Client: An aspartate in a target loop, just past a cysteine and an arginine, lies where both chains of my antibody Fv meet the target. That target is ferredoxin:thioredoxin reductase from Spirochaetaceae.

Target sequence: MKQRTVEETQHFIDKAARHYGWVPVGDAQFRQRIAQGLTDNVNRYGYYLCPCRDGEGLRQEDRDIICPCTYAAPDIADYGQCFCGLFLSPEKSREGGDVSQIPERRPLER

Starting Fv: VH: EVQLQQSGAELVKAGASVKLSCPASGLKSDVYGIHWVKQRPEQGLEWIGRITPENGITKFDPKFQGKATITADTSSNTAYLQLSSLTSEDTAVYYCARRRHSALKYWGQGTTLTVSS VL: DIQMTQSSSSFSVSLGDRVTITCKATEDIFFGHAWYQQKPGSAPRLLISGSGALLTGVPSRFSGSGSGKDYTLSITSLQTEDVATYYCQQFDFGMRTFGGGTKLEIK

Backbone model:
């Protein structure tokens, strides 16, 4: 199977952001770290598993944390950023776009 | 209830290989990933890697690539850690564990490996 | 790789003490952090996952805090059963790294 490059992942990030009306994080070094994590995961698992969470390595079990994850839209609405900090609201981007830790919206297990 | 019942202590000669086992039971034991952790008294805990049993996909800490092989047998719900070209540095307790969230919640009791010259 | 440093390898403590164990990362931890307790002859036990959530069955005298590079585990009113070694652990981009451990010893 042909390996995905980090450049291809960067292109995916831009496409996803345009589709949803989001802006990728501006810090190039941080964005590159996330993109590399996504690249490693797609090459390992066959899908863009969130690099910021630990998954099971099965698409069905991981479906809610395939980038962009199901939590991104509500997190961006509430905090201006998704959990990984990869995607921002346009407003947060204009304010400087600094990312920080936000609460985990993914349900915790008992 | 999730349980990880590891194989018993091993005494193995330097240069040989060993295969440690981690039978798992409990809900979704054939689906959820199994992690391996090495512990030496002076080095603490070191994550070796993990396997997804159903598809056999693995991930390793780079320092264990070439030393460790992780496999699983879904018919017996057992994960295995094989260590090759054993040296005294491989003398340790080896744990298998399962994840919840970003942490390792369920641990086996550990297998003591002693490598003799 | 992110390295985790626990600055003290051991503490001499007395029963009833408030004990604070620190863990410092070489880079900011954004995503996953945990604390484990280990008694001799036993596997590690997960105490705290995330920035402070206690696992079921963990006494309320344990608390965790921190963000970025600096994380702490606190034990209020130390009990005999709390004498153990404590490890921090980070998860970042698919890798897990443990601190070197901090052993509590009774004076």
């Amino acid at each position: 199977m042909k390996q995905r490059t980090v450049e291809e992942t960067q292109h995916f990030i831009d496409k996803a952001a345009r589709h949803y009306g989001w802006v990728p994080v501006g810090d190039a070094q941080f964005r590159q770290r996330i993109a590399q994590g996504l690249t490693d995961n797609v090459n390992r698992y066959g899908y863009y598993l969130c690099p910021c969470r630990d998954g099971e390595g099965l698409r069905q079990e991981d479906r809610d944390i395939i980038c962009p994850c199901t939590y991104a839209a509500p997190d961006i609405a509430d905090y201006g950023q998704c959990f990984c900090g990869l995607f921002l609201s346009p407003e947060k981007s204009r304010e400087g776009g600094d990312v920080s830790q936000i609460p985990e919206r993914r349900p915790l297990e008992r | 209830e999730v349980q990880l019942q590891q194989s018993g202590a091993e005494l193995v000669k330097a240069g040989a290989s060993v295969k440690l086992s981690c039978p798992a039971s409990g809900l979704k034991s054939d689906v959820y990933g199994i992690h391996w952790v090495k512990q030496r008294p002076e080095q603490g805990l070191e994550w070796i890697g993990r396997i997804t049993p159903e598809n056999g996909i693995t991930k390793f800490d780079p320092k264990f690539q070439g030393k460790a092989t992780i496999t699983a047998d879904t018919s017996s719900n057992t994960a295995y850690l094989q260590l090759s070209s054993l040296t005294s540095e491989d003398t340790a307790v080896y744990y298998c564990a399962r994840r919840r969230h970003s942490a390792l919640k369920y641990w086996g009791q550990g297998t003591t490996l002693t490598v003799s010259s | 790789d992110i390295q985790m440093t626990q600055s003290s390898s051991s503490f001499s403590v007395s029963l009833g003490d408030r004990v604070t164990i620190t863990c410092k990362a070489t880079e900011d931890i954004f995503f996953g952090h945990a604390w484990y307790q280990q008694k001799p002859g036993s596997a590690p036990r997960l105490l705290i996952s995330g920035s402070g959530a206690l696992l079921t069955g963990v006494p309320s005298r344990f608390s965790g805090s921190g963000s970025g590079k600096d994380y702490t585990l606190s034990i209020t009113s130390l009990q005999t059963e709390d004498v153990a070694t404590y490890y921090c652990q980070q998860f970042d981009f698919g890798m897990r790294t443990f601190g070197g451990g901090t052993k509590l010893e009774i004076k």

Consultant: That is D54, numbering each chain sequentially, with no antibody scheme. All structures and outcomes here are inferred from computation, not measured. Binder residues carry a heavy-chain or light-chain label; the others are the target's.

Client: The first trial is light-chain R96Y, in CDR-L3, where the arginine forms a salt bridge with D54. Is the variant going to bind worse?

Consultant: No, about equally, by prediction. Tyrosine lies against D54 and hydrogen-bonds to it, apparently standing in for the charge pair. The starting design stays.

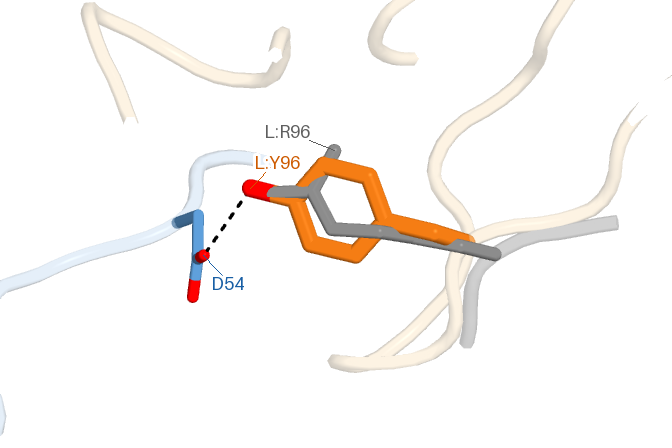
Light-chain R96Y beside D54, with the old side chain gray, the new one orange and target residues blue. These views use one predicted model apiece and draw its polar contacts as dashes; the text follows the consensus of the predictions, so the two can differ.

Client: Next come heavy-chain G33A and light-chain F31W together. The glycine's backbone hydrogen-bonds to E56, and the CDR-L1 phenylalanine rests on C52, F83 and C84. In short, what is the expected effect?

Consultant: They are expected to enhance binding, and both carry forward. Alanine keeps the backbone bond. Tryptophan extends to the target's F30 and I34 and hydrogen-bonds to the F83 backbone, while heavy-chain R50 takes over a D54 salt bridge from heavy-chain R99. A broader ring with an NH donor plausibly suits this hydrophobic patch, though neither swap can be credited alone.

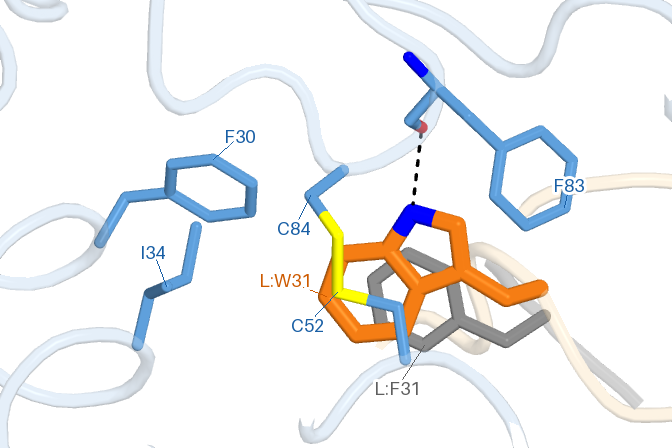
Light-chain F31W among target residues F30, I34, C52, F83 and C84.

Client: Rate light-chain F30Y, where the phenylalanine leans on the target's own F30.

Consultant: Neutral for predicted binding, most likely. Tyrosine makes the same contact, and its hydroxyl seems to add nothing. Phenylalanine stays.

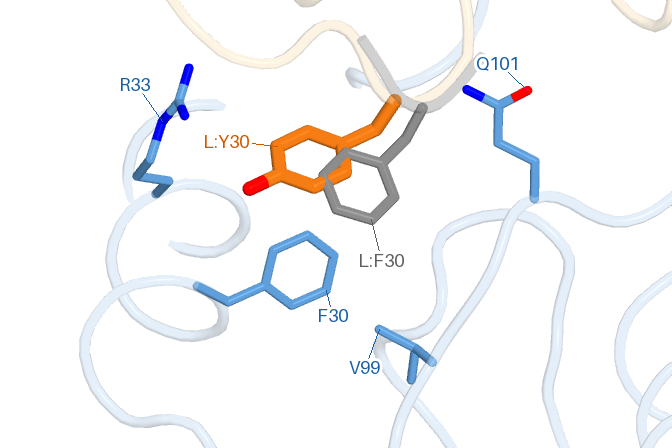
Light-chain F30Y with target residues F30, R33, V99 and Q101.

Client: Heavy-chain K59, in CDR-H2, lies against R44, positive beside positive. Is K59D likely to strengthen binding?

Consultant: No, it is predicted to weaken it, so lysine stays. Aspartate keeps the contact and adds a salt bridge with R44, so the contacts don't explain the loss.

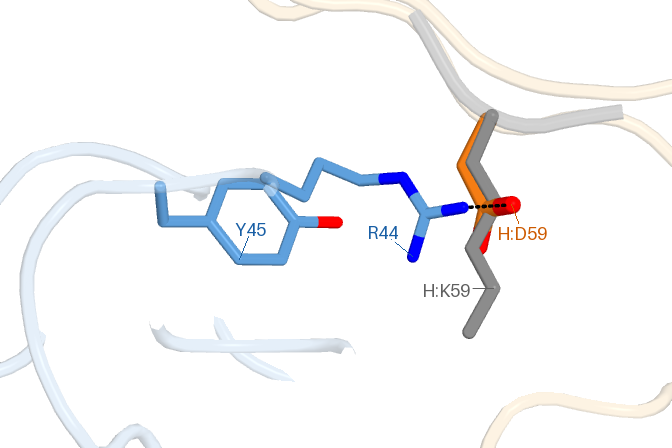
Heavy-chain K59D near target residues R44 and Y45.

Client: Heavy-chain R50 pairs with D54 and hydrogen-bonds to the G55 and E56 backbone, while heavy-chain I57 sits on R44 and Y45. Do R50I and I57Q together weaken the interaction?

Consultant: Yes, the predicted interaction weakens greatly, and both are dropped. The variant can't be placed reliably on the target, so its contacts are unknown. Isoleucine cannot make arginine's polar bonds, and glutamine is less hydrophobic than isoleucine; either change could be responsible.

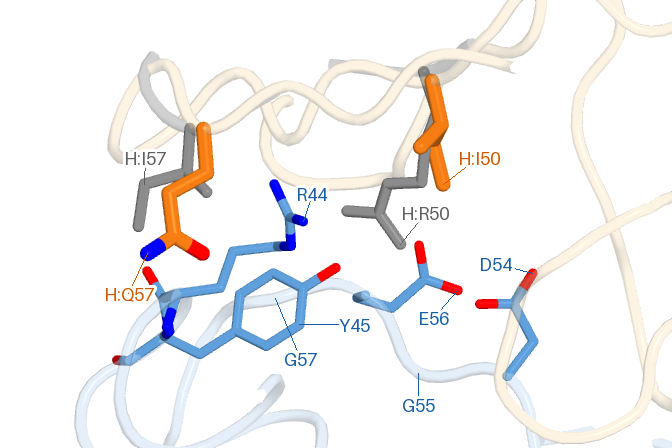
Heavy-chain R50I and I57Q laid onto the earlier design's pose, with target residues R44, Y45 and D54 through G57.

Client: Heavy-chain P53 has no lasting target contact. Heavy-chain R99, in CDR-H3, touches D54, pairs with E56 and sits near the like-charged R106. Before I order P53I with R99T, do they hurt binding?

Consultant: No, the pair is essentially neutral in the prediction, and isn't kept. Isoleucine finds no steady partner, and threonine only grazes D54. Losing the salt bridge may be offset by relief from R106, which heavy-chain H101 now contacts.

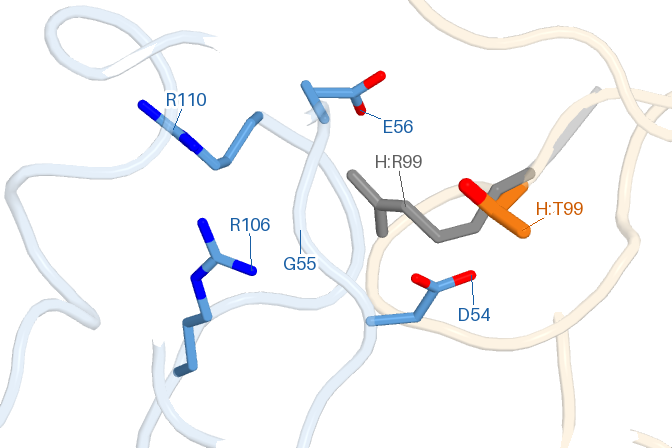
Heavy-chain R99T with target residues D54, G55, E56, R106 and R110.

Client: Heavy-chain I57Y replaces the isoleucine on R44 and Y45. Will this variant bind worse?

Consultant: Yes, it is computed to bind far worse than the best design so far. Tyrosine still meets Y45 but loses R44, suggesting that the long ring fits poorly where a compact side chain sat.

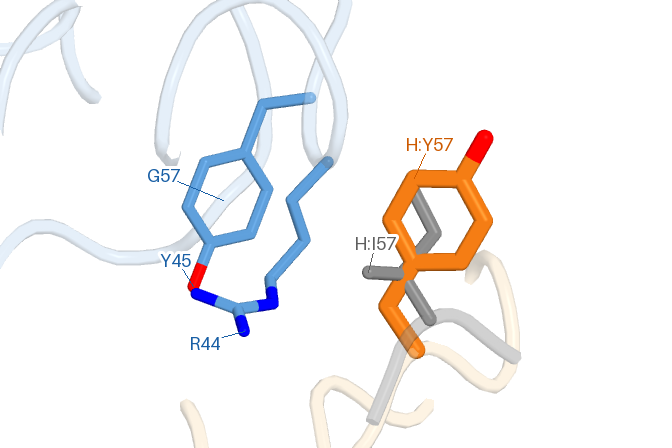
Heavy-chain I57Y with target residues R44, Y45 and G57.

Client: For my report, what is the expected effect of heavy-chain I57D, at that same isoleucine?

Consultant: It is expected to diminish binding sharply. Aspartate forms a salt bridge with R44 and a hydrogen bond with Y45, but heavy-chain R50 loses its bonds to D54, G55 and E56. Nonpolar packing here may help seat CDR-H2 against that loop. Isoleucine stays.

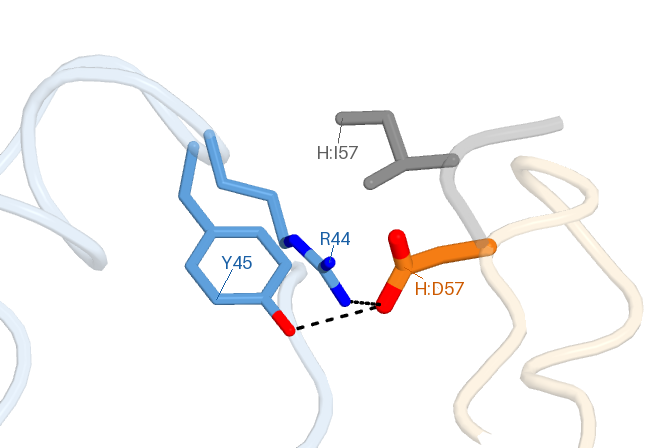
Heavy-chain I57D beside target residues R44 and Y45.

Client: How would you rate light-chain R96K, back at the arginine paired with D54?

Consultant: Most likely neutral for modelled binding, so arginine stays. Lysine keeps the salt bridge. Taken with the tyrosine result, this suggests D54 accepts various hydrogen-bond donors here, charged or not.

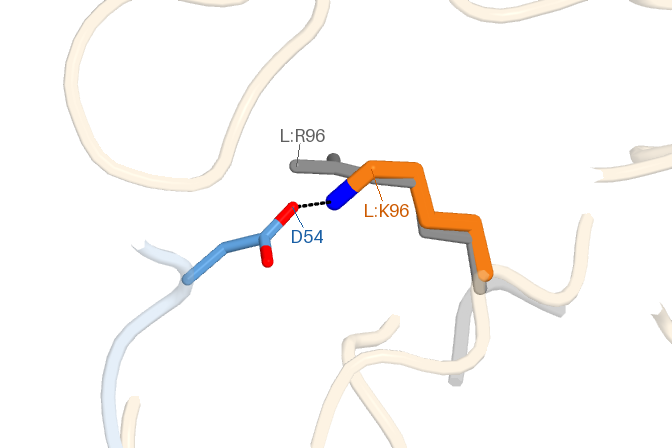
Light-chain R96K beside target residue D54.

Client: Heavy-chain R99 still touches D54 and pairs with E56, close to R106. Is R99H likely to strengthen binding?

Consultant: Yes, likely, the prediction says, and it joins the best design so far. Histidine stays against D54 and hydrogen-bonds to the D54 and G55 backbone. The threonine variant also removed the charge near R106, without benefit, so the backbone bonds probably matter.

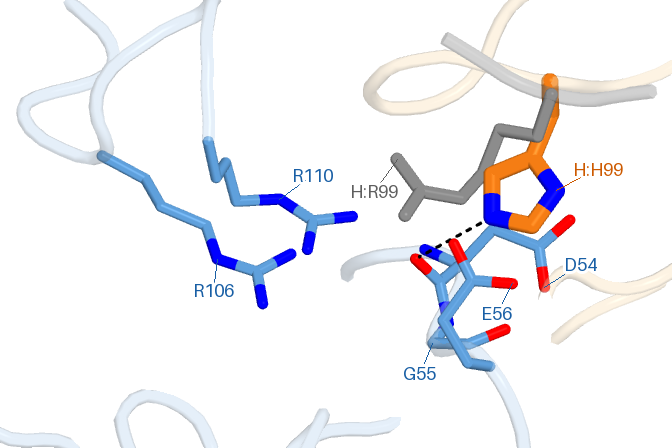
Heavy-chain R99H with target residues D54, G55, E56, R106 and R110.

Client: Now heavy-chain H99N replaces that histidine, and light-chain F91G removes a ring lying on C52, R53 and D54. Does the pair weaken the interaction?

Consultant: Yes, it weakens the modelled interaction, and neither is kept. Asparagine only brushes D54 and E56, and glycine makes no lasting contact. Both swaps seem to loosen the hold on this loop, but their shares can't be separated.

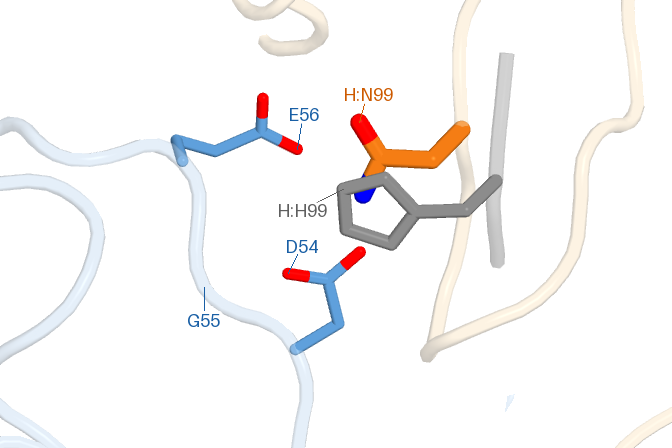
Heavy-chain H99N with target residues D54, G55 and E56.

Client: Heavy-chain A33, in CDR-H1, bonds to E56 through its backbone. Before A33L goes on the order sheet, does it hurt binding?

Consultant: Yes, predicted binding suffers badly, so alanine stays. Leucine presses on E56, but the backbone bond disappears, as do the E56 contacts of heavy-chain Y32 and R50. Glycine and alanine both allow that bond, so leucine probably crowds the site.

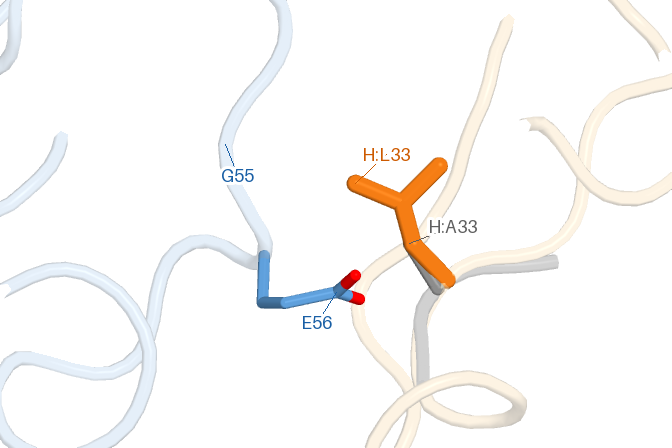
Heavy-chain A33L beside target residues G55 and E56.

Client: Heavy-chain S102, in CDR-H3, has no consistent contact with the target. Is the S102N variant going to bind worse?

Consultant: No, better, by prediction, and the swap carries forward. Asparagine hydrogen-bonds to the C52 and D54 backbone and rests against R53. Its amide likely spans a gap that serine is too short to cross.

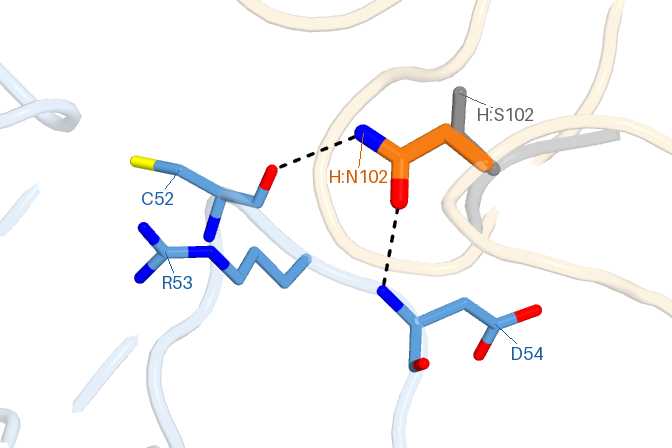
Heavy-chain S102N with target residues C52, R53 and D54.

Client: What effect is expected from heavy-chain D30T with heavy-chain R100I? The aspartate has no steady partner, and the arginine lies on L108, near the positive R110.

Consultant: They are expected to have no real effect on binding, and aren't kept. Threonine finds no partner either, and isoleucine still meets L108. Nonpolar contact may be all that spot needs.

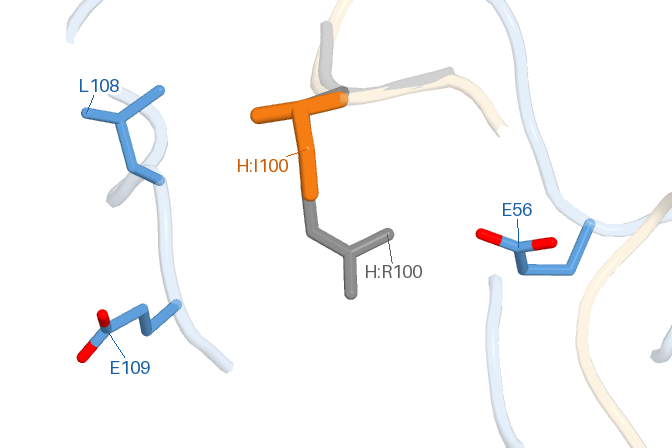
Heavy-chain R100I with target residues E56, L108 and E109.

Client: Rate light-chain I29L, in CDR-L1, where the isoleucine only just reaches Q101.

Consultant: Neutral, most likely, for computed binding. Leucine's backbone hydrogen-bonds to Q101, while heavy-chain N102 slips off R53, perhaps an even trade. Isoleucine stays.

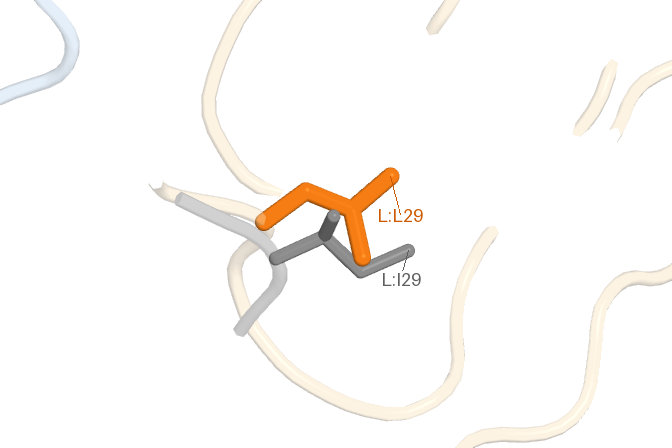
Light-chain I29L, with no target residue close enough to be drawn.

Client: Are heavy-chain D30T and V31K together likely to strengthen binding? The aspartate makes no steady contact, and the valine touches E61.

Consultant: No, the prediction is probably neutral, and neither is kept. Threonine again stays free, and lysine lies against L58 instead of pairing with E61, apparently exchanging one modest contact for another.

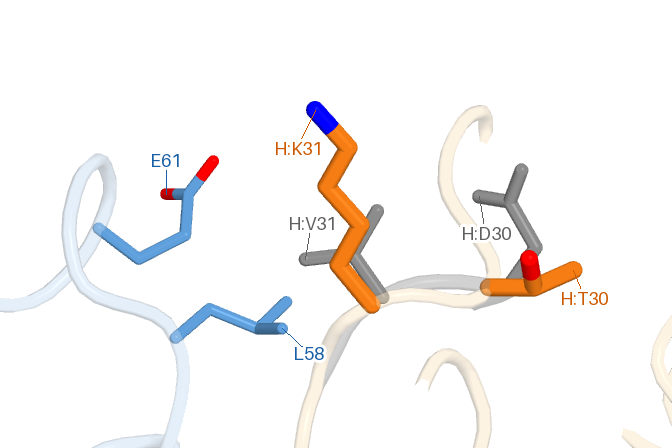
Heavy-chain V31K and D30T with target residues L58 and E61.

Client: Which design comes out best overall?

Consultant: The one with heavy-chain G33A, R99H and S102N plus light-chain F31W. It is predicted to bind far better than the start, with a confidently modelled interface.

Final Fv: VH: EVQLQQSGAELVKAGASVKLSCPASGLKSDVYAIHWVKQRPEQGLEWIGRITPENGITKFDPKFQGKATITADTSSNTAYLQLSSLTSEDTAVYYCARHRHNALKYWGQGTTLTVSS VL: DIQMTQSSSSFSVSLGDRVTITCKATEDIFWGHAWYQQKPGSAPRLLISGSGALLTGVPSRFSGSGSGKDYTLSITSLQTEDVATYYCQQFDFGMRTFGGGTKLEIK

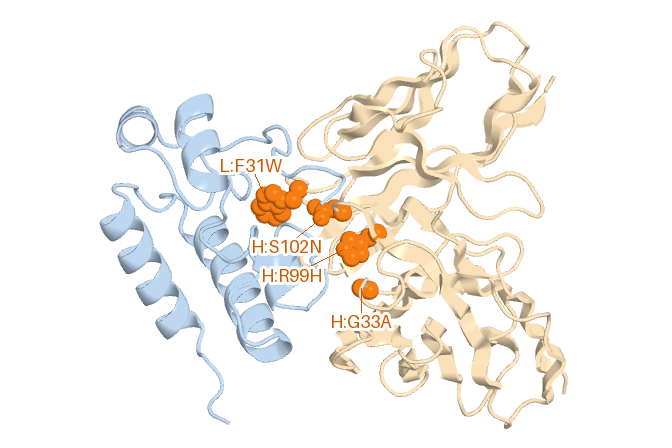
The whole final complex, target pale blue and binder pale orange, with side chains that differ from the start as orange spheres.

Client: So what does this target want from a binder?

Consultant: The predictions favor hydrogen bonds to the backbone of the loop around D54, from heavy-chain R50, H99 and N102, with light-chain F91 lying alongside. They also favor a broad aromatic at light-chain 31 and a small residue at heavy-chain 33, though that gain comes as a pair. Heavy-chain 57 does best with compact, nonpolar isoleucine, while light-chain 96 can meet D54 with arginine, lysine or tyrosine. The swaps tried at light-chain 29 and 30 and heavy-chain 30, 31 and 100 change little.

The predictions argue against bulk at heavy-chain 33, tyrosine at heavy-chain 57 and combined swaps that strip contacts from the D54 loop. They also disfavor aspartate at heavy-chain 57 or 59, even though each forms a salt bridge with R44.